Researcher: The site on this target, peptide-methionine (R)-S-oxide reductase, is mostly loops, mixing exposed backbone and acidic groups with aromatic rings and prolines. How does an antibody Fv satisfy both polar and greasy surfaces?

The target sequence is METTVTIFDNQKKTVETVSKIEKSDAEWQKLLTKKQFEITTKNGTEAPGSMTFDDVHGPGTFKCVRCGTDLFNYSAKFESGTGWPSFYEPVSSLNVVLHPDYSFGMSRTEVLCARCGSHLGHIFDDGPPPTGKRYCMNGYALKFAPD

The starting design is VH: EVQLVQSGAEVKKPGASVKVSCKASGYDFTRSAIYWVRQAPGQGLEWIGEIWPFSGGTNFNEKFKSRATLTVDTSTSTAYLELSSLRSEDTAVYYCARIGRREYWGQGTLVTVSS VL: DIQMTQSPSSLSASVGDRVTITCKASQNIFNMLAWFQQKPGKAPKGLIYSASQLQSGVPSRFSGSGSGTDFTLTISSLQPEDFATYYCQQRYGGLATFGQGTKVEIK

Here is the predicted structure of the unmutated complex.
């Protein structure tokens, strides 16, 4: 088991080696709201429209709600019309892990926080230029930090 | 409030071009795509394409790709559809719409192509 | 290309009736399906997004269901203002496609 991970720090614009954050479900449950815990730790999915960040105005960074790792720039957020917050790229590919997900007979790609393993959402190939990617995130897995 | 206001009706001859404008207000123009739809008389809705103002990137229905041009002017919050090499079957009402959970549509622009 | 097959193409109904309209996608579109209402001479109006989510200001008699390839719009008790043409729209894969429409007429 790796004890460290390499993460891009979006404020410093540097790649840094940091400790992985591992906690039991009971420990996460004490630190998170019920919705945050169910989404991030028990692989739940929020209903569309639950936490869209539509009222947020940048600039700033969307961070993992569990561990604070930088995940997405506000400038990468776009309106997908789905009711989930959507991004065309992360701050760095280092900060997310992509994992095959075959649940419910569907072939999807799960997106995890690279530092703490939080479930974040899924990635699709139907996003806008320039990347063509849509990172479809659970809003309760994120928190917004203004610059 | 969100509004999309389109330019007025056009009458064109076959082979000409038309440029329809769609002025947006009441939201952050750069964060949502504008897409274009047409509806021929008595027919259903046909998607033409979309433009993402923050990058200028476009996606098109293959049927229109060679004849349609989508542009934006972010300083005026205006999107444009230009359709060239017009044919009589291009006679339709052309709508712009904003992508979002709550979709807003322009009032439509009638383009009539006749000889 | 994703084809959307909407049925029926038209129906006649009375005020108070339960109305059901279906759309079938030629491939999996997950929940990337919207429903629109259009009255003659007017732009379409959004009713449902993401297959089942009611747009703000849309009456609760409208509901959407389904995922994958099979989707349904239901009007639980038809009202006089609901006589219109209804369209489904998919947006999966970077392209959009409409169903051909369903005209709901007074019986």
């Amino acid at each position: 088991m790796e004890t460290t991970v390499t993460i891009f720090d979006n404020q410093k614009k540097t790649v840094e080696t940091v400790s992985k954050i591992e906690k039991s479900d009971a420990e996460w449950q004490k630190l998170l709201t019920k919705k945050q815990f169910e989404i991030t730790t028990k692989n739940g999915t929020e209903a569309p429209g639950s936490m869209t960040f539509d009222d947020v105005h940048g600039p700033g960074t969307f961070k993992c709600v569990r561990c604070g790792t930088d995940l997405f720039n506000y400038s990468a957020k776009f309106e997908s019309g789905t009711g989930w917050p959507s991004f065309y790229e992360p701050v760095s590919s280092l900060n997310v892990v992509l994992h095959p997900d075959y649940s419910f007979g569907m072939s999807r790609t799960e997106v995890l926080c690279a530092r703490c393993g939080s479930h974040l959402g899924h990635i699709f190939d139907d996003g806008p230029p320039p990347t063509g990617k849509r990172y479809c995130m659970n809003g309760y897995a994120l928190k917004f930090a203004p610059d | 409030e969100v509004q999309l206001v389109q330019s007025g009706a056009e009458v064109k001859k076959p082979g000409a071009s038309v440029k329809v404008s769609c002025k947006a207000s009441g939201y952050d123009f750069t964060r949502s795509a504008i897409y274009w739809v047409r509806q021929a008389p008595g027919q259903g809705l046909e998607w033409i394409g979309e433009i993402w103002p923050f990058s200028g990137g476009t996606n098109f229905n293959e049927k229109f790709k060679s004849r349609a041009t989508l542009t934006v002017d972010t300083s005026t919050s205006t999107a444009y559809l230009e359709l060239s090499s017009l044919r009589s079957e291009d006679t339709a009402v052309y709508y712009c719409a904003r992508i979002g959970r709550r979709e807003y549509w322009g009032q439509g622009t009638l383009v009539t192509v006749s000889s | 290309d994703i084809q959307m097959t909407q049925s029926p193409s038209s129906l006649s109904a009375s005020v108070g009736d339960r109305v059901t309209i279906t759309c079938k996608a030629s491939q999996n579109i997950f929940n990337m399906l919207a429903w629109f209402q259009q009255k003659p001479g007017k732009a379409p109006k959004g009713l449902i997004y993401s297959a089942s989510q009611l747009q703000s200001g849309v009456p609760s008699r409208f509901s959407g269901s389904g995922s994958g390839t099979d989707f349904t719009l239901t009007i639980s008790s038809l009202q006089p203002e609901d006589f219109a043409t209804y369209y489904c729209q998919q947006r999966y894969g970077g392209l959009a496609t409409f169903g051909q429409g369903t005209k709901v007429e007074i019986k």

Modeller: Every structure and binding effect here is computed, not measured. Numbering is sequential along each chain. Antibody residues are marked heavy or light, and all others are the target's.

Researcher: What does replacing light Gly94 with Met do, in CDR-L3?

Modeller: Predicted binding is much weaker. The glycine only grazes Asp126, and the new design has no reliable pose. The loop may need glycine's small size or flexibility in this setting.

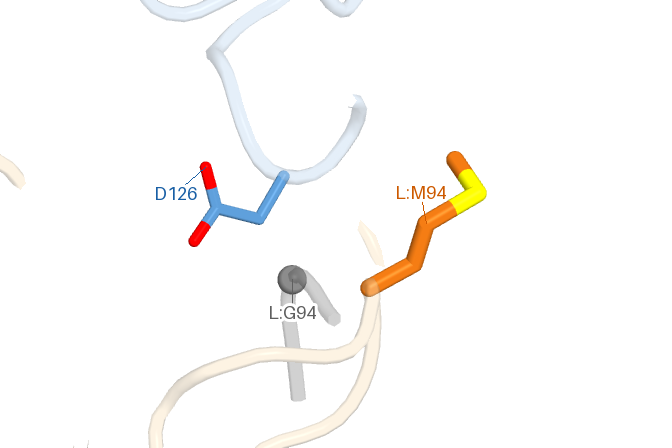
Light Gly94 to Met near Asp126, with the old side chain gray, the new one orange and target residues blue. Throughout, dashed lines are the polar contacts of just the one model drawn; the discussion ignores those that don't recur across predictions.

Researcher: What about heavy Ser55 to Tyr and Gly100 to Tyr, with light Phe30 to Tyr and Tyr49 to Ile?

Modeller: They are expected to reduce affinity sharply. Originally, light Phe30 in CDR-L1 rests on Met106, Arg108 and Phe124, and light Tyr49 in the framework on Thr82. Heavy Ser55 in CDR-H2 brushes Pro129, and heavy Gly100 in CDR-H3 skims Glu79 and Gly81. The new rings might crowd the interface, but the pose is too uncertain to tell.

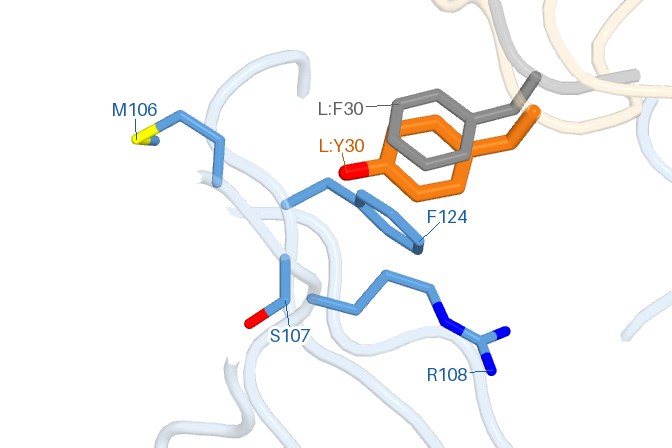
Light Phe30 to Tyr, with Met106, Ser107, Arg108 and Phe124.

Researcher: And heavy Arg31 to Lys and Ile99 to Asn, with light Gly94 to His?

Modeller: This is a far poorer predicted binder, with no dependable pose. Heavy Arg31 in CDR-H1 starts out hydrogen-bonded to the backbone of Ser75 and Lys77, while heavy Ile99 in CDR-H3 lightly meets Glu79 through Gly81. No single replacement can be blamed.

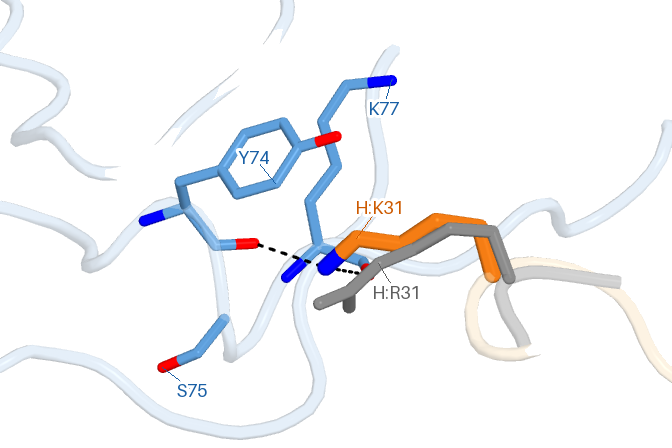
Heavy Arg31 to Lys, with Tyr74, Ser75 and Lys77.

Researcher: How does heavy Ser32 to His fare with light Phe30 to Leu and Tyr49 to Thr?

Modeller: The set is predicted to weaken binding greatly. It enlarges a CDR-H1 residue bordering Glu79 and removes the rings lying against Met106 and Thr82. Without a credible pose, those effects cannot be separated.

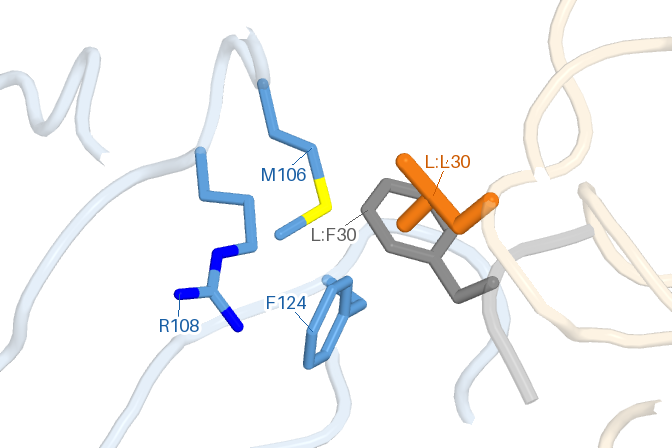
Light Phe30 to Leu, with Met106, Arg108 and Phe124.

Researcher: What of heavy Asp28 to Glu and Arg31 to Leu, with light Tyr92 to Asp?

Modeller: Predicted binding is far weaker, and the pose is unresolved. Heavy Asp28 in CDR-H1 scarcely reaches Tyr74. Leucine cannot supply heavy Arg31's side-chain hydrogen bonds, and replacing light Tyr92 in CDR-L3 puts an acid where a ring lies against Asp126, possibly causing repulsion.

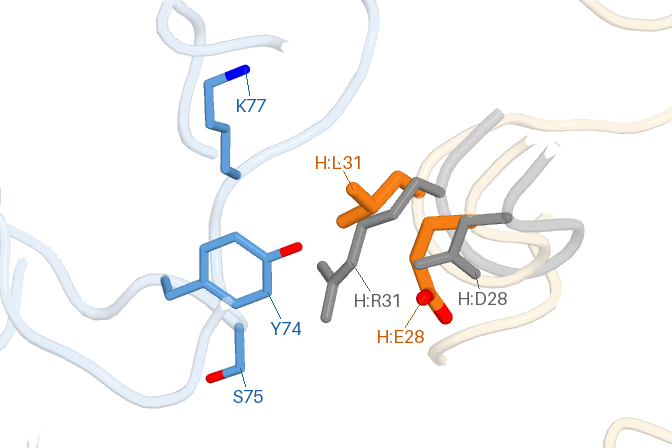
Heavy Arg31 to Leu and Asp28 to Glu, with Tyr74, Ser75 and Lys77.

Researcher: And heavy Arg31 to Met, Phe54 to Lys and Gly57 to Val?

Modeller: These are expected to reduce affinity greatly, with no convincing pose. Methionine also lacks a side-chain hydrogen-bond donor. CDR-H2 gives up the heavy Phe54 ring against Tyr88 and Pro128 and gains bulk beside Pro129, so several causes are possible.

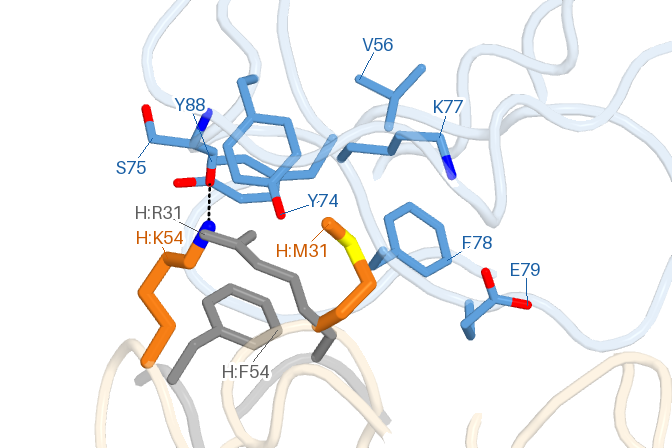
Heavy Arg31 to Met and Phe54 to Lys, with surroundings including Ser75, Lys77 and Tyr88.

Researcher: What does light Gly94 to Asn do alone?

Modeller: It is predicted to weaken binding severely. Even this modest polar side chain near Asp126 leaves the starting design without a trustworthy pose. Glycine's faint contact does not explain that.

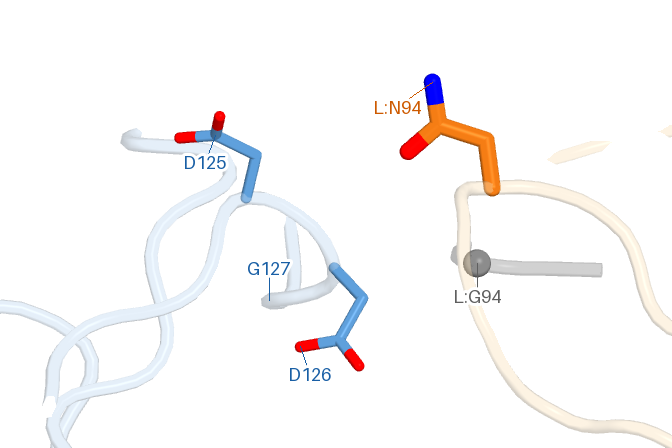
Light Gly94 to Asn, with Asp125, Asp126 and Gly127.

Researcher: And heavy Arg31 to Lys alone?

Modeller: Predicted binding is stronger. Lysine keeps the hydrogen bond to Lys77's backbone and the main-chain bond with Glu79, but shifts its other hydrogen bond and its packing from Ser75 to Tyr74. Its compact charged tip may fit these backbone carbonyls better. This becomes the working design, and suggests that the earlier loss with lysine involved its companions.

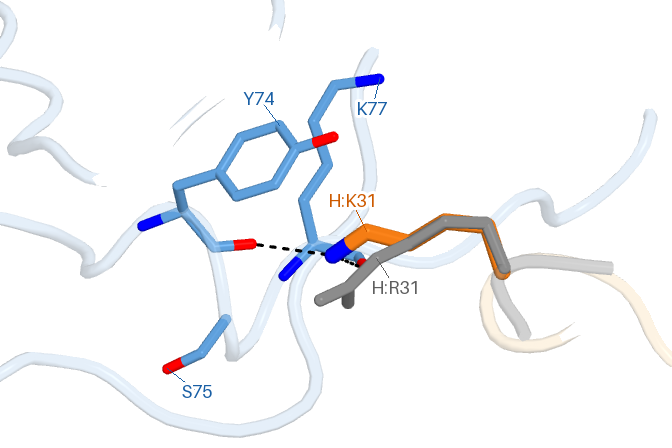
Heavy Arg31 to Lys, with Tyr74, Ser75 and Lys77.

Researcher: On that background, what about heavy Ser55 to Phe and Ile99 to Arg, with light Met32 to Phe?

Modeller: This is a poorer predicted binder. Light Phe32 in CDR-L1 adds Phe124 and Arg134 to methionine's Thr82 contact, while heavy Arg99 stays marginal. Heavy Phe55 trades a hydrogen bond to Pro129's backbone for packing on Tyr88, Pro129 and Pro130, and heavy Phe54 loses Tyr88 and Pro128. The adjacent rings may compete.

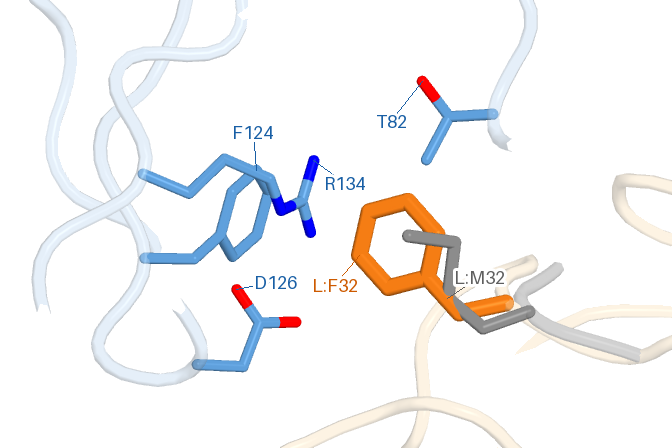
Light Met32 to Phe, with Thr82, Phe124, Asp126 and Arg134.

Researcher: What does heavy Ser55 to Phe do by itself?

Modeller: It is expected to reduce affinity sharply. Serine's bond to Pro129 is forfeited and no firm pose emerges, which is consistent with crowding beside heavy Phe54.

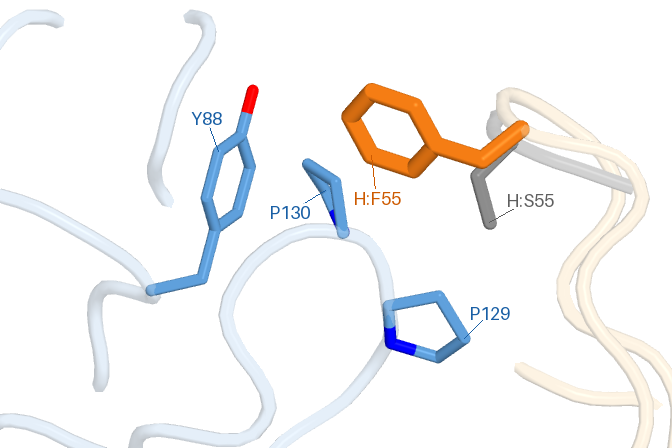
Heavy Ser55 to Phe, with Tyr88, Pro129 and Pro130.

Researcher: How about light Phe30 to Leu, Gln55 to Val and Tyr92 to Pro?

Modeller: Together they are predicted to strengthen binding, and all enter the working design. Light Leu30 covers Met106 and Phe124, where the ring has been covering Met106 and Arg108. Light residue 92 moves from Phe124 and Asp126 to Thr82 and Arg134, while light Met32 leaves Thr82. Light residue 55 in CDR-L2 makes no lasting contact either way. Smaller side chains may let the loops settle better, though the credit is shared.

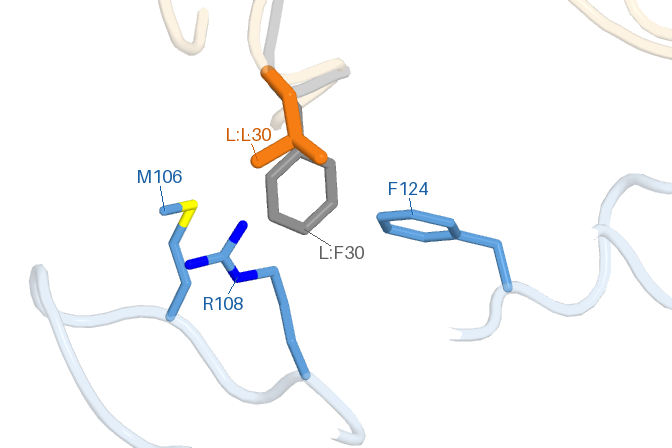
Light Phe30 to Leu, with Met106, Arg108 and Phe124.

Researcher: And heavy Asp28 to Ile and Phe54 to Lys, with light Asn31 to Ile and Met32 to Phe?

Modeller: This is a better predicted binder and becomes the working design. Light Phe32 spans Thr82, Trp84, Phe124 and Arg134, where methionine now reaches only Phe124. Light Ile31 keeps the Trp84 contact with a greasier side chain, plausibly suiting that ring. Heavy Lys54 exchanges packing on Tyr88 and Pro128 for a hydrogen bond to Ser75's backbone. Heavy Ile28 remains peripheral, and heavy Ser55 loses its Pro129 bond. No replacement's share is isolated.

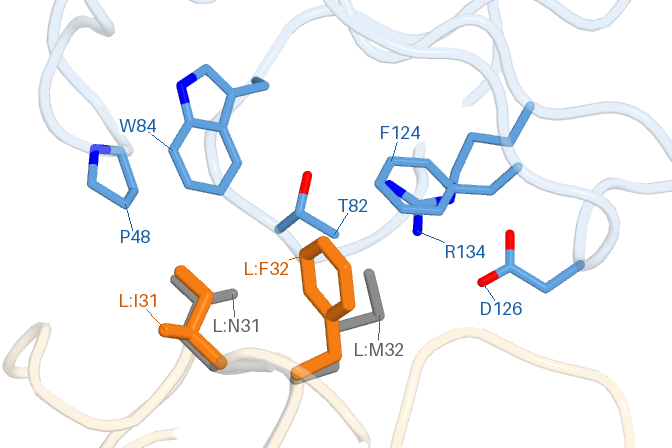
Light Met32 to Phe and Asn31 to Ile, with surroundings including Thr82, Trp84, Phe124 and Arg134.

Researcher: What happens now with heavy Ser55 to Phe, plus light Gln53 to Ser and Gly94 to Asn?

Modeller: They are expected to enhance affinity, and all join the working design. Heavy Phe55 lies against Tyr88 and Pro130, whereas serine just brushes Pro129. Removing the neighbouring ring may have made room. Light Ser53 in CDR-L2 loosens the Pro48 contact, light Phe32 leaves Trp84, and light Asn94 grazes Asp125 and Asp126. Heavy Phe55 and light Asn94 each fare badly alone earlier, so context evidently matters.

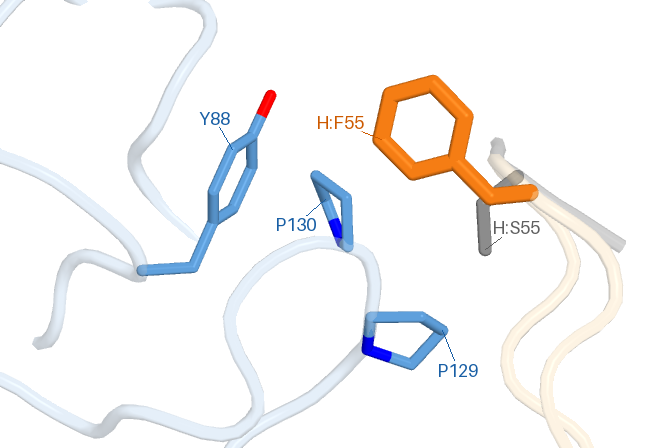
Heavy Ser55 to Phe, with Tyr88, Pro129 and Pro130.

Researcher: What about heavy Lys31 to Gly and Lys54 to Arg, with light Tyr49 to Leu?

Modeller: Predicted binding is much weaker. Heavy Gly31 retains only the main-chain bond with Glu79, losing Tyr74 and Lys77. Heavy Arg54 keeps Ser75 but drops the hydrogen bond that lysine now makes to Tyr88. Light Leu49 leaves Thr82 and hardly reaches Gly81. Heavy Arg101 shifts from Gly81 to Thr52 and light Ser53 settles on Pro48, apparently too little compensation.

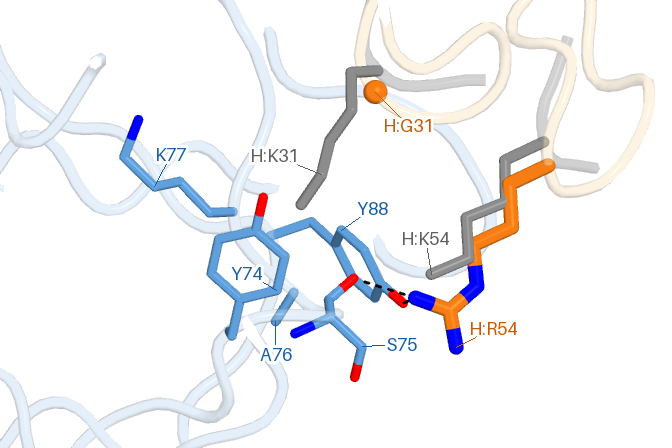
Heavy Lys31 to Gly and Lys54 to Arg, with surroundings including Tyr74, Ser75, Lys77 and Tyr88.

Researcher: And light Leu30 to Ile?

Modeller: Predicted binding is essentially unchanged, so leucine stays. Both isomers rest on Met106, Arg108 and Phe124, suggesting that this patch tolerates either branching pattern.

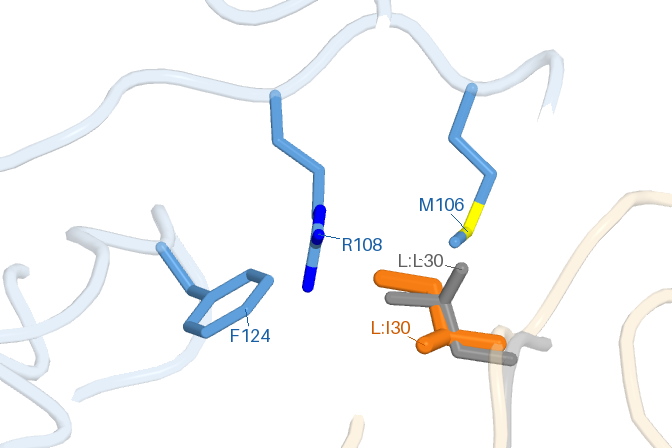
Light Leu30 to Ile, with Met106, Arg108 and Phe124.

Researcher: What of heavy Arg102 to Ile, with light Pro92 to Trp and Asn94 to Gly?

Modeller: The combination is predicted to weaken binding. Light Trp92 reaches Phe124 but gives up proline's contacts with Thr82, Asp126 and Arg134, perhaps because it is too bulky. Light Gly94 still skims Asp126, and heavy residue 102 in CDR-H3 has no persistent contact, though either could act through loop shape.

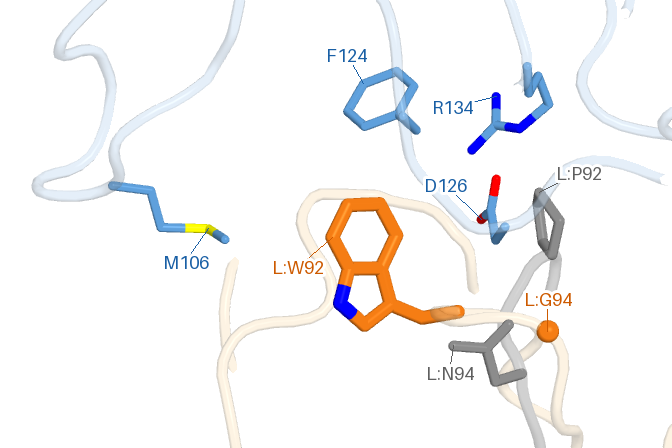
Light Pro92 to Trp and Asn94 to Gly near Met106, Phe124, Asp126 and Arg134, with the old binder laid onto the new pose.

Researcher: Which design is best overall?

Modeller: The working design that gains heavy Phe55 with light Ser53 and Asn94. It is a far better predicted binder than the start, with a confidently modelled interface.

Its sequence is VH: EVQLVQSGAEVKKPGASVKVSCKASGYIFTKSAIYWVRQAPGQGLEWIGEIWPKFGGTNFNEKFKSRATLTVDTSTSTAYLELSSLRSEDTAVYYCARIGRREYWGQGTLVTVSS VL: DIQMTQSPSSLSASVGDRVTITCKASQNILIFLAWFQQKPGKAPKGLIYSASSLVSGVPSRFSGSGSGTDFTLTISSLQPEDFATYYCQQRPGNLATFGQGTKVEIK

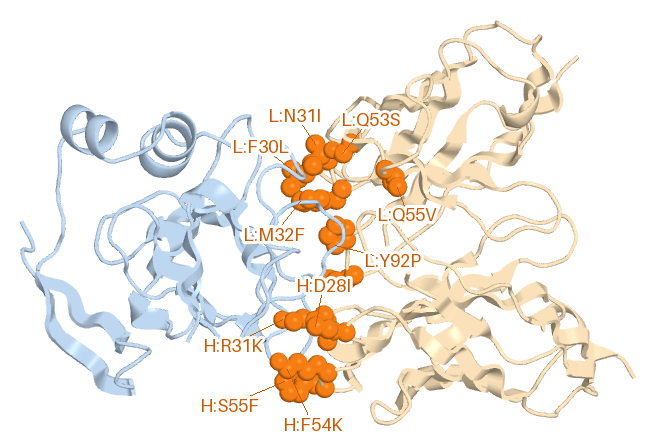
The whole final complex, with the target pale blue, the binder pale orange and side chains that differ from the start as orange spheres.

Researcher: So what does this target want from a binder?

Modeller: The predictions favor hydrogen-bond donors for its exposed backbone: heavy Lys31 at Tyr74 and Lys77, the only gain isolated, and heavy Lys54 at Ser75. They favor rings on its aromatic and proline surface, with heavy Trp52 on Phe78, Pro128 and Pro129, and heavy Phe55 on Tyr88 and Pro130. Heavy Arg101's salt bridge to Asp54 is retained, though never tested by replacement.

For the light chain, they favor nonpolar packing: leucine or isoleucine at 30 against Met106 and Phe124, isoleucine at 31 against Trp84, and phenylalanine at 32 with compact proline at 92 against Thr82 and Arg134. Light Tyr49 and Ser50 also hold Thr82.

They disfavor adjacent phenylalanines at heavy 54 and 55, and side chains at light 94 in the starting background. Designs that remove the donor at heavy 31 or the ring at light 49 also fare badly, although always alongside other replacements.